Mutating a minibinder against a pyridoxamine 5'-phosphate oxidase domain protein

The starting design is a 77-residue minibinder that lays a face of beta strands across its target, a pyridoxamine 5'-phosphate oxidase N-terminal domain-containing protein from the Terrabacteria group. All structures and outcomes here are model predictions, untested by experiment.

Target sequence: MNIMKLSDSARQLIGSDPATLVTINRDGSPQVSLVWVTVQSRADGGDELVTAHLQEHQKIRNIRRDPRVAVTIASTDRSGPQTPYLSIRGTARVEEGGAPELLDEIATTIFGPGTGFPPPDAPPGYLTRITIEKVGGVGPWAA

Starting binder sequence: GEREVELPDGSIIIYRIENNEPYVGVESDDGYYAVHEYLKNSKRLFVFVYDANSKPLYLVTIDLSGDEPKVEIKDFQ

The two are predicted to dock like this:
Amino acid sequence: MNIMKLSDSARQLIGSDPATLVTINRDGSPQVSLVWVTVQSRADGGDELVTAHLQEHQKIRNIRRDPRVAVTIASTDRSGPQTPYLSIRGTARVEEGGAPELLDEIATTIFGPGTGFPPPDAPPGYLTRITIEKVGGVGPWAA
Amino acid sequence: GEREVELPDGSIIIYRIENNEPYVGVESDDGYYAVHEYLKNSKRLFVFVYDANSKPLYLVTIDLSGDEPKVEIKDFQ
Repeated sequence: MNIMKLSDSARQLIGSDPATLVTINRDGSPQVSLVWVTVQSRADGGDELVTAHLQEHQKIRNIRRDPRVAVTIASTDRSGPQTPYLSIRGTARVEEGGAPELLDEIATTIFGPGTGFPPPDAPPGYLTRITIEKVGGVGPWAA
Repeated sequence: GEREVELPDGSIIIYRIENNEPYVGVESDDGYYAVHEYLKNSKRLFVFVYDANSKPLYLVTIDLSGDEPKVEIKDFQ
């Protein structure tokens, strides 16, 4: 089993911009949403993606039934003939709890302190952990 | 149906809640977009608005617990 570590360029793109997350509906059609996503270290020294939500939305129900996911993040770099984008295929699992802490960290990083989000009465929510199976797209991460 | 919030720069958040699932979009001249979270028990929708270059612009809180939506807009520009 290969230990999957993201390149530095991929890490810089992840967490600065919202990601597009694709999950699989019951009928096999794609569900597409914008989410905040972070990179966390695994115990084996590799990386995984983590996203958080305060409520059980359609995407969480989808993942529990069919854990296959895709994540993409387009760069804002317009200097070349193609817009770079990161493409990740993975397998997700859902954990209950931990969402307010992660969302507070992400919101503070993006919007600064004092956003008021998540509110103090936020439920424990859900963390979705994505094991990275393939990294591609257009850009330095796609070598 | 769909409801609207006008932002200070004239762009529009369009949203609806259907079976406790939020649907959120942004109409703007410049390709704004949003990430959102919804708390079904308190009926509050949080909308984080970005410009086309992924610069964070607004946090919009929409409280749907009463008869009419109550909206708060934080400007981060």

The binder's fourth strand presents Tyr33, Val35, Glu37 and Leu39 to a surface running from target Pro18 to Pro123. On the fifth strand, binder Phe46, Phe48 and Tyr50 meet a hydrophobic patch that includes target Trp36, Phe111 and Phe117. Each mutant is made from and compared with the template, the best design so far.

Changing glutamate 21 to serine, on the binder's third strand, reduces predicted binding. The glutamate rests against target His57 and Gln58, hydrogen bonds to the Gln58 backbone and forms a salt bridge with Arg61. Serine keeps no steady contact, probably because it is short and uncharged.

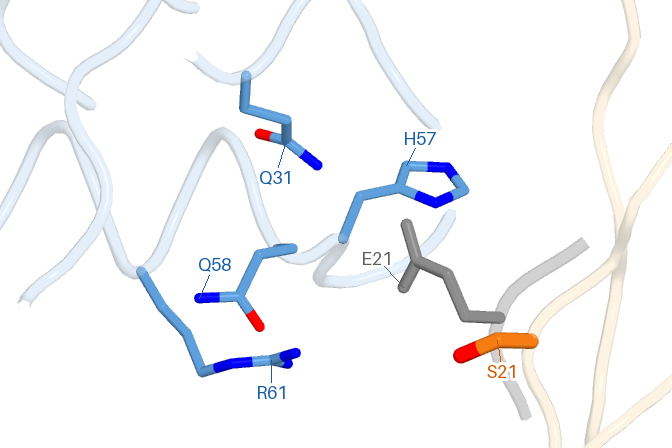
Glutamate 21 to serine near target His57, Gln58 and Arg61, with the old side chain gray, the new one orange and target residues blue. In every panel, a dashed line is a polar contact in that particular model; a bond that most other predictions lack is treated as absent in the text.

The tyrosine 33 to histidine mutant is predicted to bind better. Both rings lie against target Pro18 and Leu34, but histidine adds a hydrogen bond to target Asp17, a plausible source of the gain. Binder Val35 also picks up contact with the target's own Val35. This mutant becomes the template.

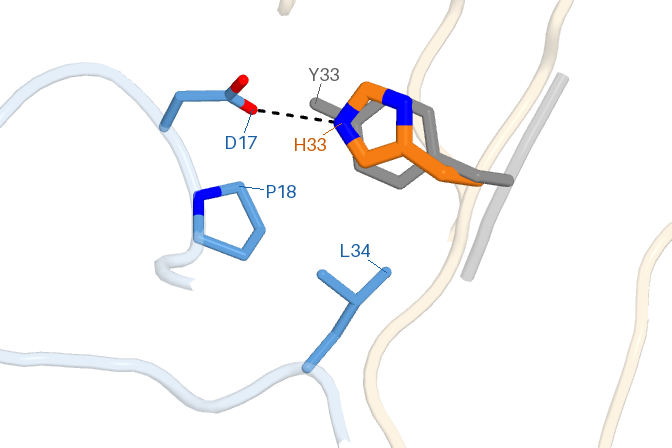
Tyrosine 33 to histidine, with target Asp17, Pro18 and Leu34.

Mutating alanine 52 to serine, in a binder loop, leaves predicted binding essentially unchanged. Alanine only grazes target Thr76 and serine finds no lasting partner, so little seems at stake here. The template keeps alanine.

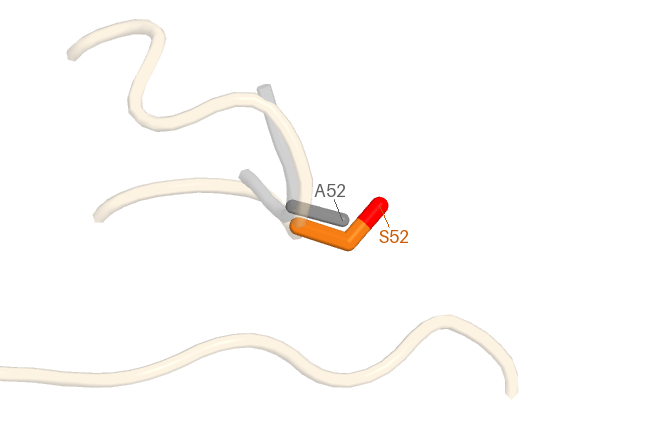
Alanine 52 to serine, with no target residue close enough to draw.

On the fourth strand, alanine 34 to methionine is expected to hurt. Either side chain merely brushes target Leu34, and the contacts do not explain the loss.

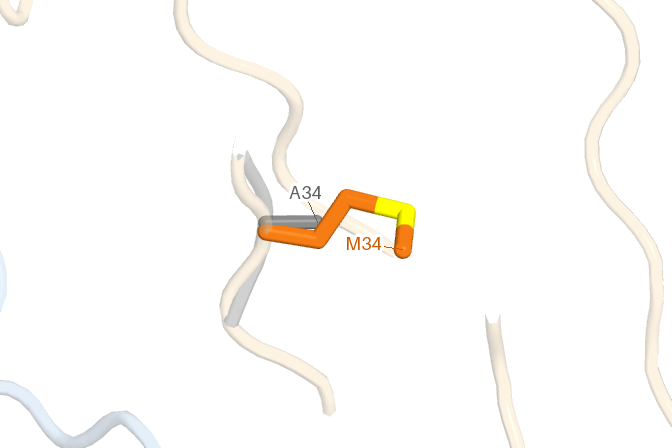
Alanine 34 to methionine, with no target residue in view.

Changing leucine 39 to phenylalanine greatly reduces predicted binding. Leucine fits against target Leu54, Pro119 and Pro123, whereas the ring trades Pro123 for Phe117, Pro118 and Ala122. Farther off, binder Glu21 loses its salt bridge and hydrogen bond, suggesting that the extra bulk shifts the whole binder.

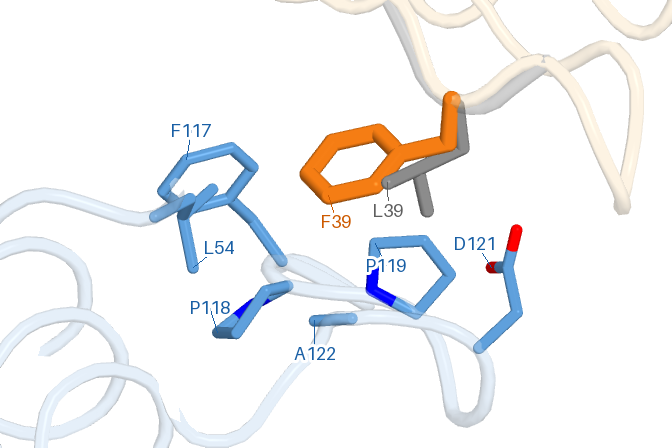
Leucine 39 to phenylalanine, with the old binder laid onto the new pose near target Leu54, Phe117, Pro119 and Ala122.

Predicted binding is improved by leucine 57 to valine, on the sixth strand. Both residues make only glancing contact with target Phe111, so there is no clear local explanation, although binder His33 now settles against target Asp17. Val57 joins His33 in the template.

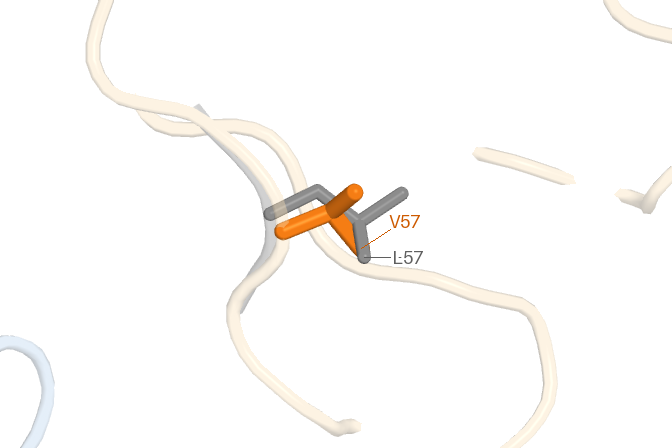
Leucine 57 to valine, with no target residue near enough to show.

With lysine 74 to asparagine, on the seventh strand, predicted binding stays about the same. The lysine's hydrogen bond to the backbone of target Gly114 disappears without replacement, so it probably contributes little. The mutation is not kept.

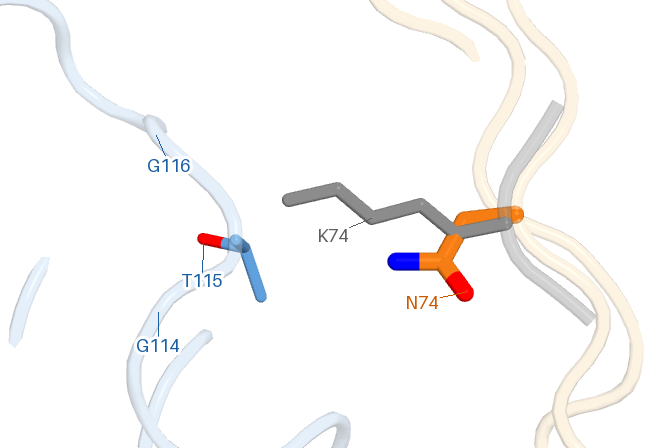
Lysine 74 to asparagine, beside target Gly114, Thr115 and Gly116.

The glutamate 37 to leucine mutant is expected to be a much weaker binder. Glutamate lies against target His53 and Phe117 and hydrogen bonds to His53 and the Leu54 backbone. Leucine touches target Leu103 and Phe117, but a purely hydrocarbon side chain may be a poor neighbor for the polar groups here.

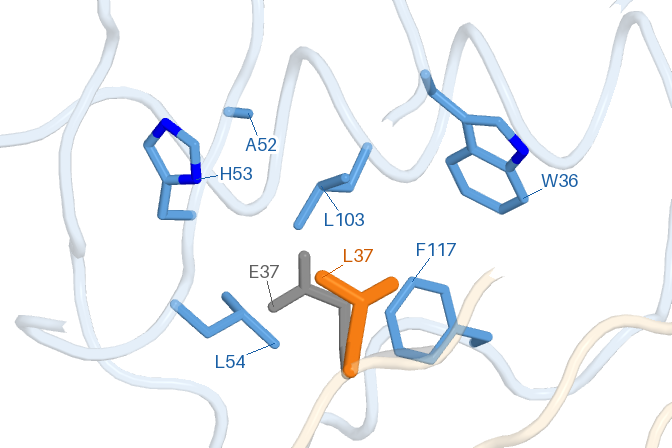
Glutamate 37 to leucine, among target His53, Leu54, Leu103 and Phe117.

Mutating tyrosine 50 to phenylalanine makes the design far less likely to bind, by the model. The ring still meets target Pro18, Ile110 and Phe111, but without the hydroxyl its hydrogen bond to target Trp36 becomes a simple contact. That bond appears important, though binder His33 also loses its packing against target Asp17.

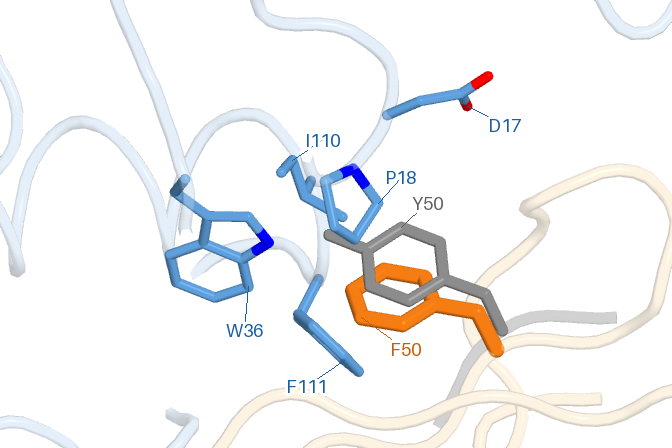
Tyrosine 50 to phenylalanine, with target Pro18, Trp36, Ile110 and Phe111.

Phenylalanine 46 to tryptophan is expected to help. Both side chains sit against target Phe117 and Pro119, and the broader indole ring may cover them more fully. Binder Leu39 also gains contact with target Gln55. The template now carries Trp46 alongside His33 and Val57.

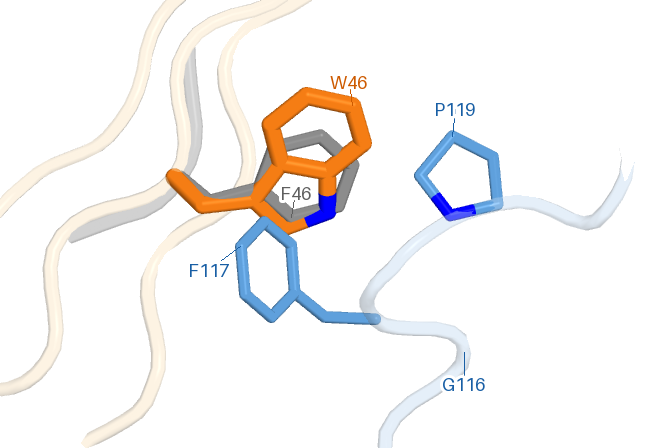
Phenylalanine 46 to tryptophan, beside target Gly116, Phe117 and Pro119.

The phenylalanine 48 to arginine mutant is predicted to bind far worse. Phenylalanine nestles among target Trp36, Phe111 and Phe117. With arginine the model cannot place the binder reliably, so its contacts are unknown, but burying a charge in this hydrophobic patch is likely to be costly.

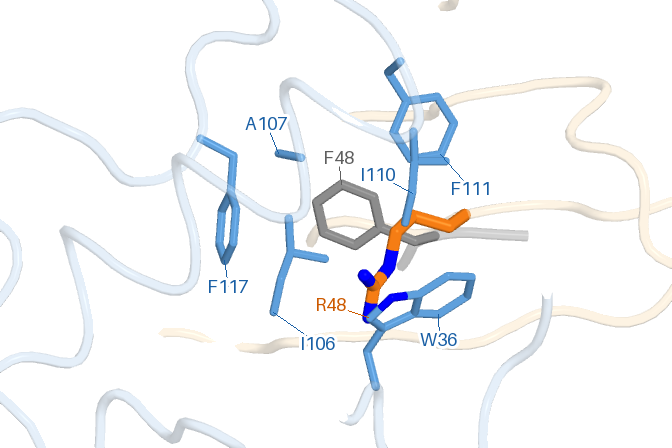
Phenylalanine 48 to arginine, with target Trp36, Phe111 and Phe117.

Back on the third strand, glutamate 21 to arginine reduces predicted binding. The salt bridge to target Arg61 gives way to neighboring positive charges, and binder Pro22, His33 and Glu37 each lose some packing. Together with the serine result, this suggests that the site prefers an acidic partner.

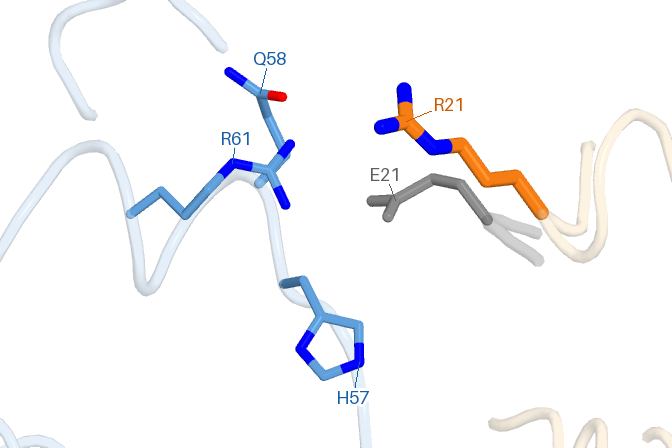
Glutamate 21 to arginine, near target His57, Gln58 and Arg61.

Changing tryptophan 46 to leucine is expected to hurt badly. Leucine reaches target Phe117 but not Pro119, and binder Leu39 loses touch with target Gln55 and Pro123. The order at this position, tryptophan over phenylalanine with leucine well behind tryptophan, points to a need for a broad aromatic surface.

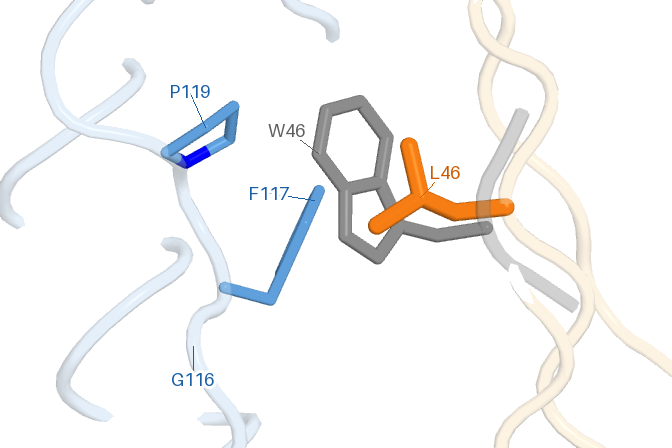
Tryptophan 46 to leucine, beside target Gly116, Phe117 and Pro119.

Predicted binding is sharply reduced by phenylalanine 48 to tyrosine. The ring keeps the same target neighbors, Trp36, Phe111 and Phe117, so lost contacts are not the explanation. As with arginine, the likely trouble is a polar group in a nonpolar pocket: the hydroxyl would shed water without gaining a hydrogen bond.

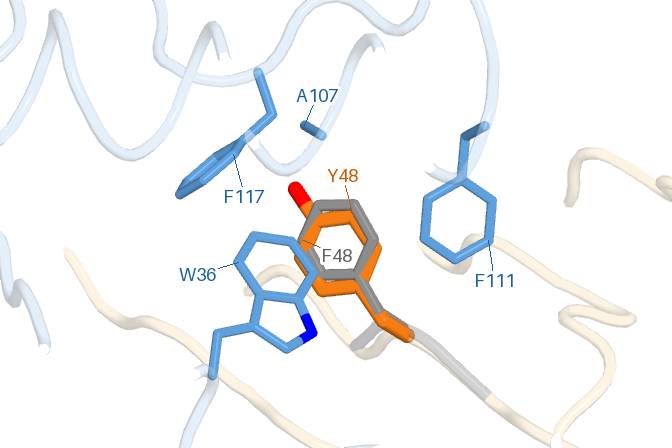
Phenylalanine 48 to tyrosine, among target Trp36, Ala107, Phe111 and Phe117.

Mutating the binder's valine 35 to isoleucine gives a design that is predicted to bind worse. Both residues contact target Pro18, Leu34, Val35 and Trp36, yet binder Glu21 loses its salt bridge and hydrogen bond. The added carbon may nudge the strands out of position, much as extra bulk seems to at binder position 39.

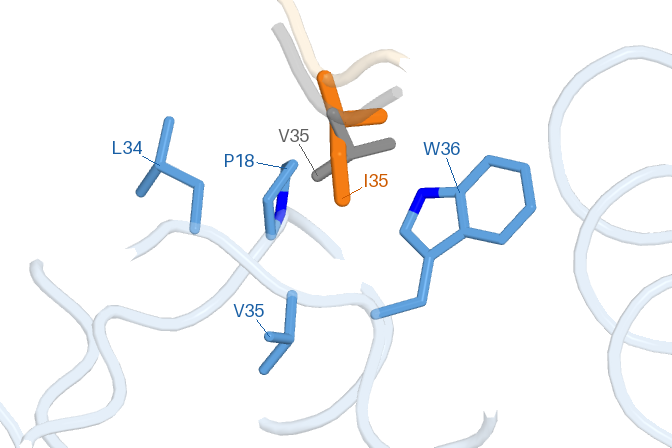
Binder valine 35 to isoleucine, with target Pro18, Leu34, Val35 and Trp36.

Glutamate 37 to histidine leaves predicted binding about level. Histidine leans on target Trp36 and Phe117 without the glutamate's hydrogen bonds, so those bonds are evidently replaceable. Its polar ring may suit this mixed polar and aromatic site in a way that leucine cannot. The template retains glutamate.

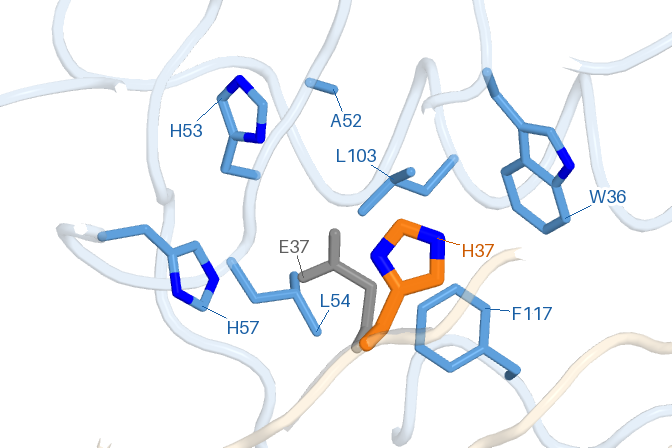
Glutamate 37 to histidine, among target Trp36, His53, Leu54 and Phe117.

For lysine 40 to serine, in a binder loop, predicted binding is effectively unchanged. Lysine skims target Gln55, while serine hydrogen bonds to it through both backbone and side chain. Such bonds may do little more than replace bonds to water, and the mutation is not carried forward.

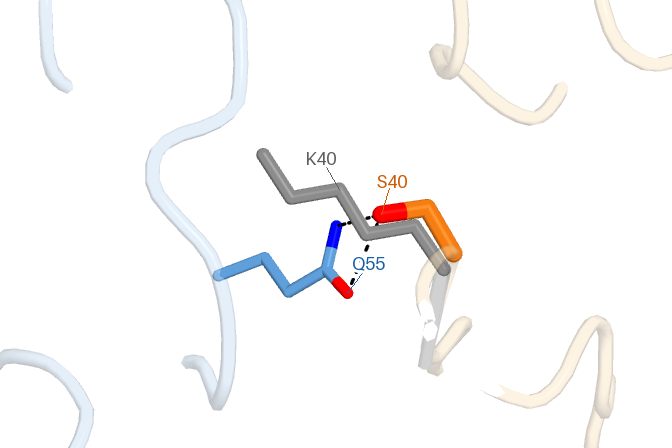
Lysine 40 to serine, next to target Gln55.

The best design combines tyrosine 33 to histidine, phenylalanine 46 to tryptophan and leucine 57 to valine. It is predicted to bind far better than the starting design, and its interface is modelled with confidence.

Final binder sequence: GEREVELPDGSIIIYRIENNEPYVGVESDDGYHAVHEYLKNSKRLWVFVYDANSKPVYLVTIDLSGDEPKVEIKDFQ

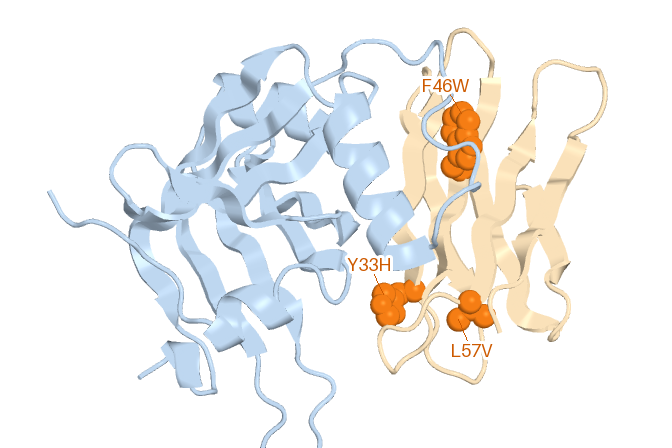
The final complex, with the target pale blue, the binder pale orange and the changed side chains His33, Trp46 and Val57 as orange spheres.

Against this target, the predictions favor an aromatic core on the binder's fifth strand: tryptophan at 46 over target Phe117 and Pro119, phenylalanine at 48 in the nonpolar pocket, and tyrosine at 50 bonding to target Trp36. On the fourth strand they favor histidine at 33 to pair with target Asp17, valine at 35, leucine at 39, and a polar glutamate or histidine at 37. Glutamate at 21 suits target Arg61. Valine is preferred to leucine at 57, and alanine to methionine at 34, for reasons the contacts leave unclear.

The predictions disfavor extra bulk at binder positions 35 and 39, charge or a hydroxyl at 48, loss of the hydroxyl at 50, leucine at 37 or 46, and loss of the acid at 21. Binder positions 40, 52 and 74 tolerate the mutations tried, with no expected gain.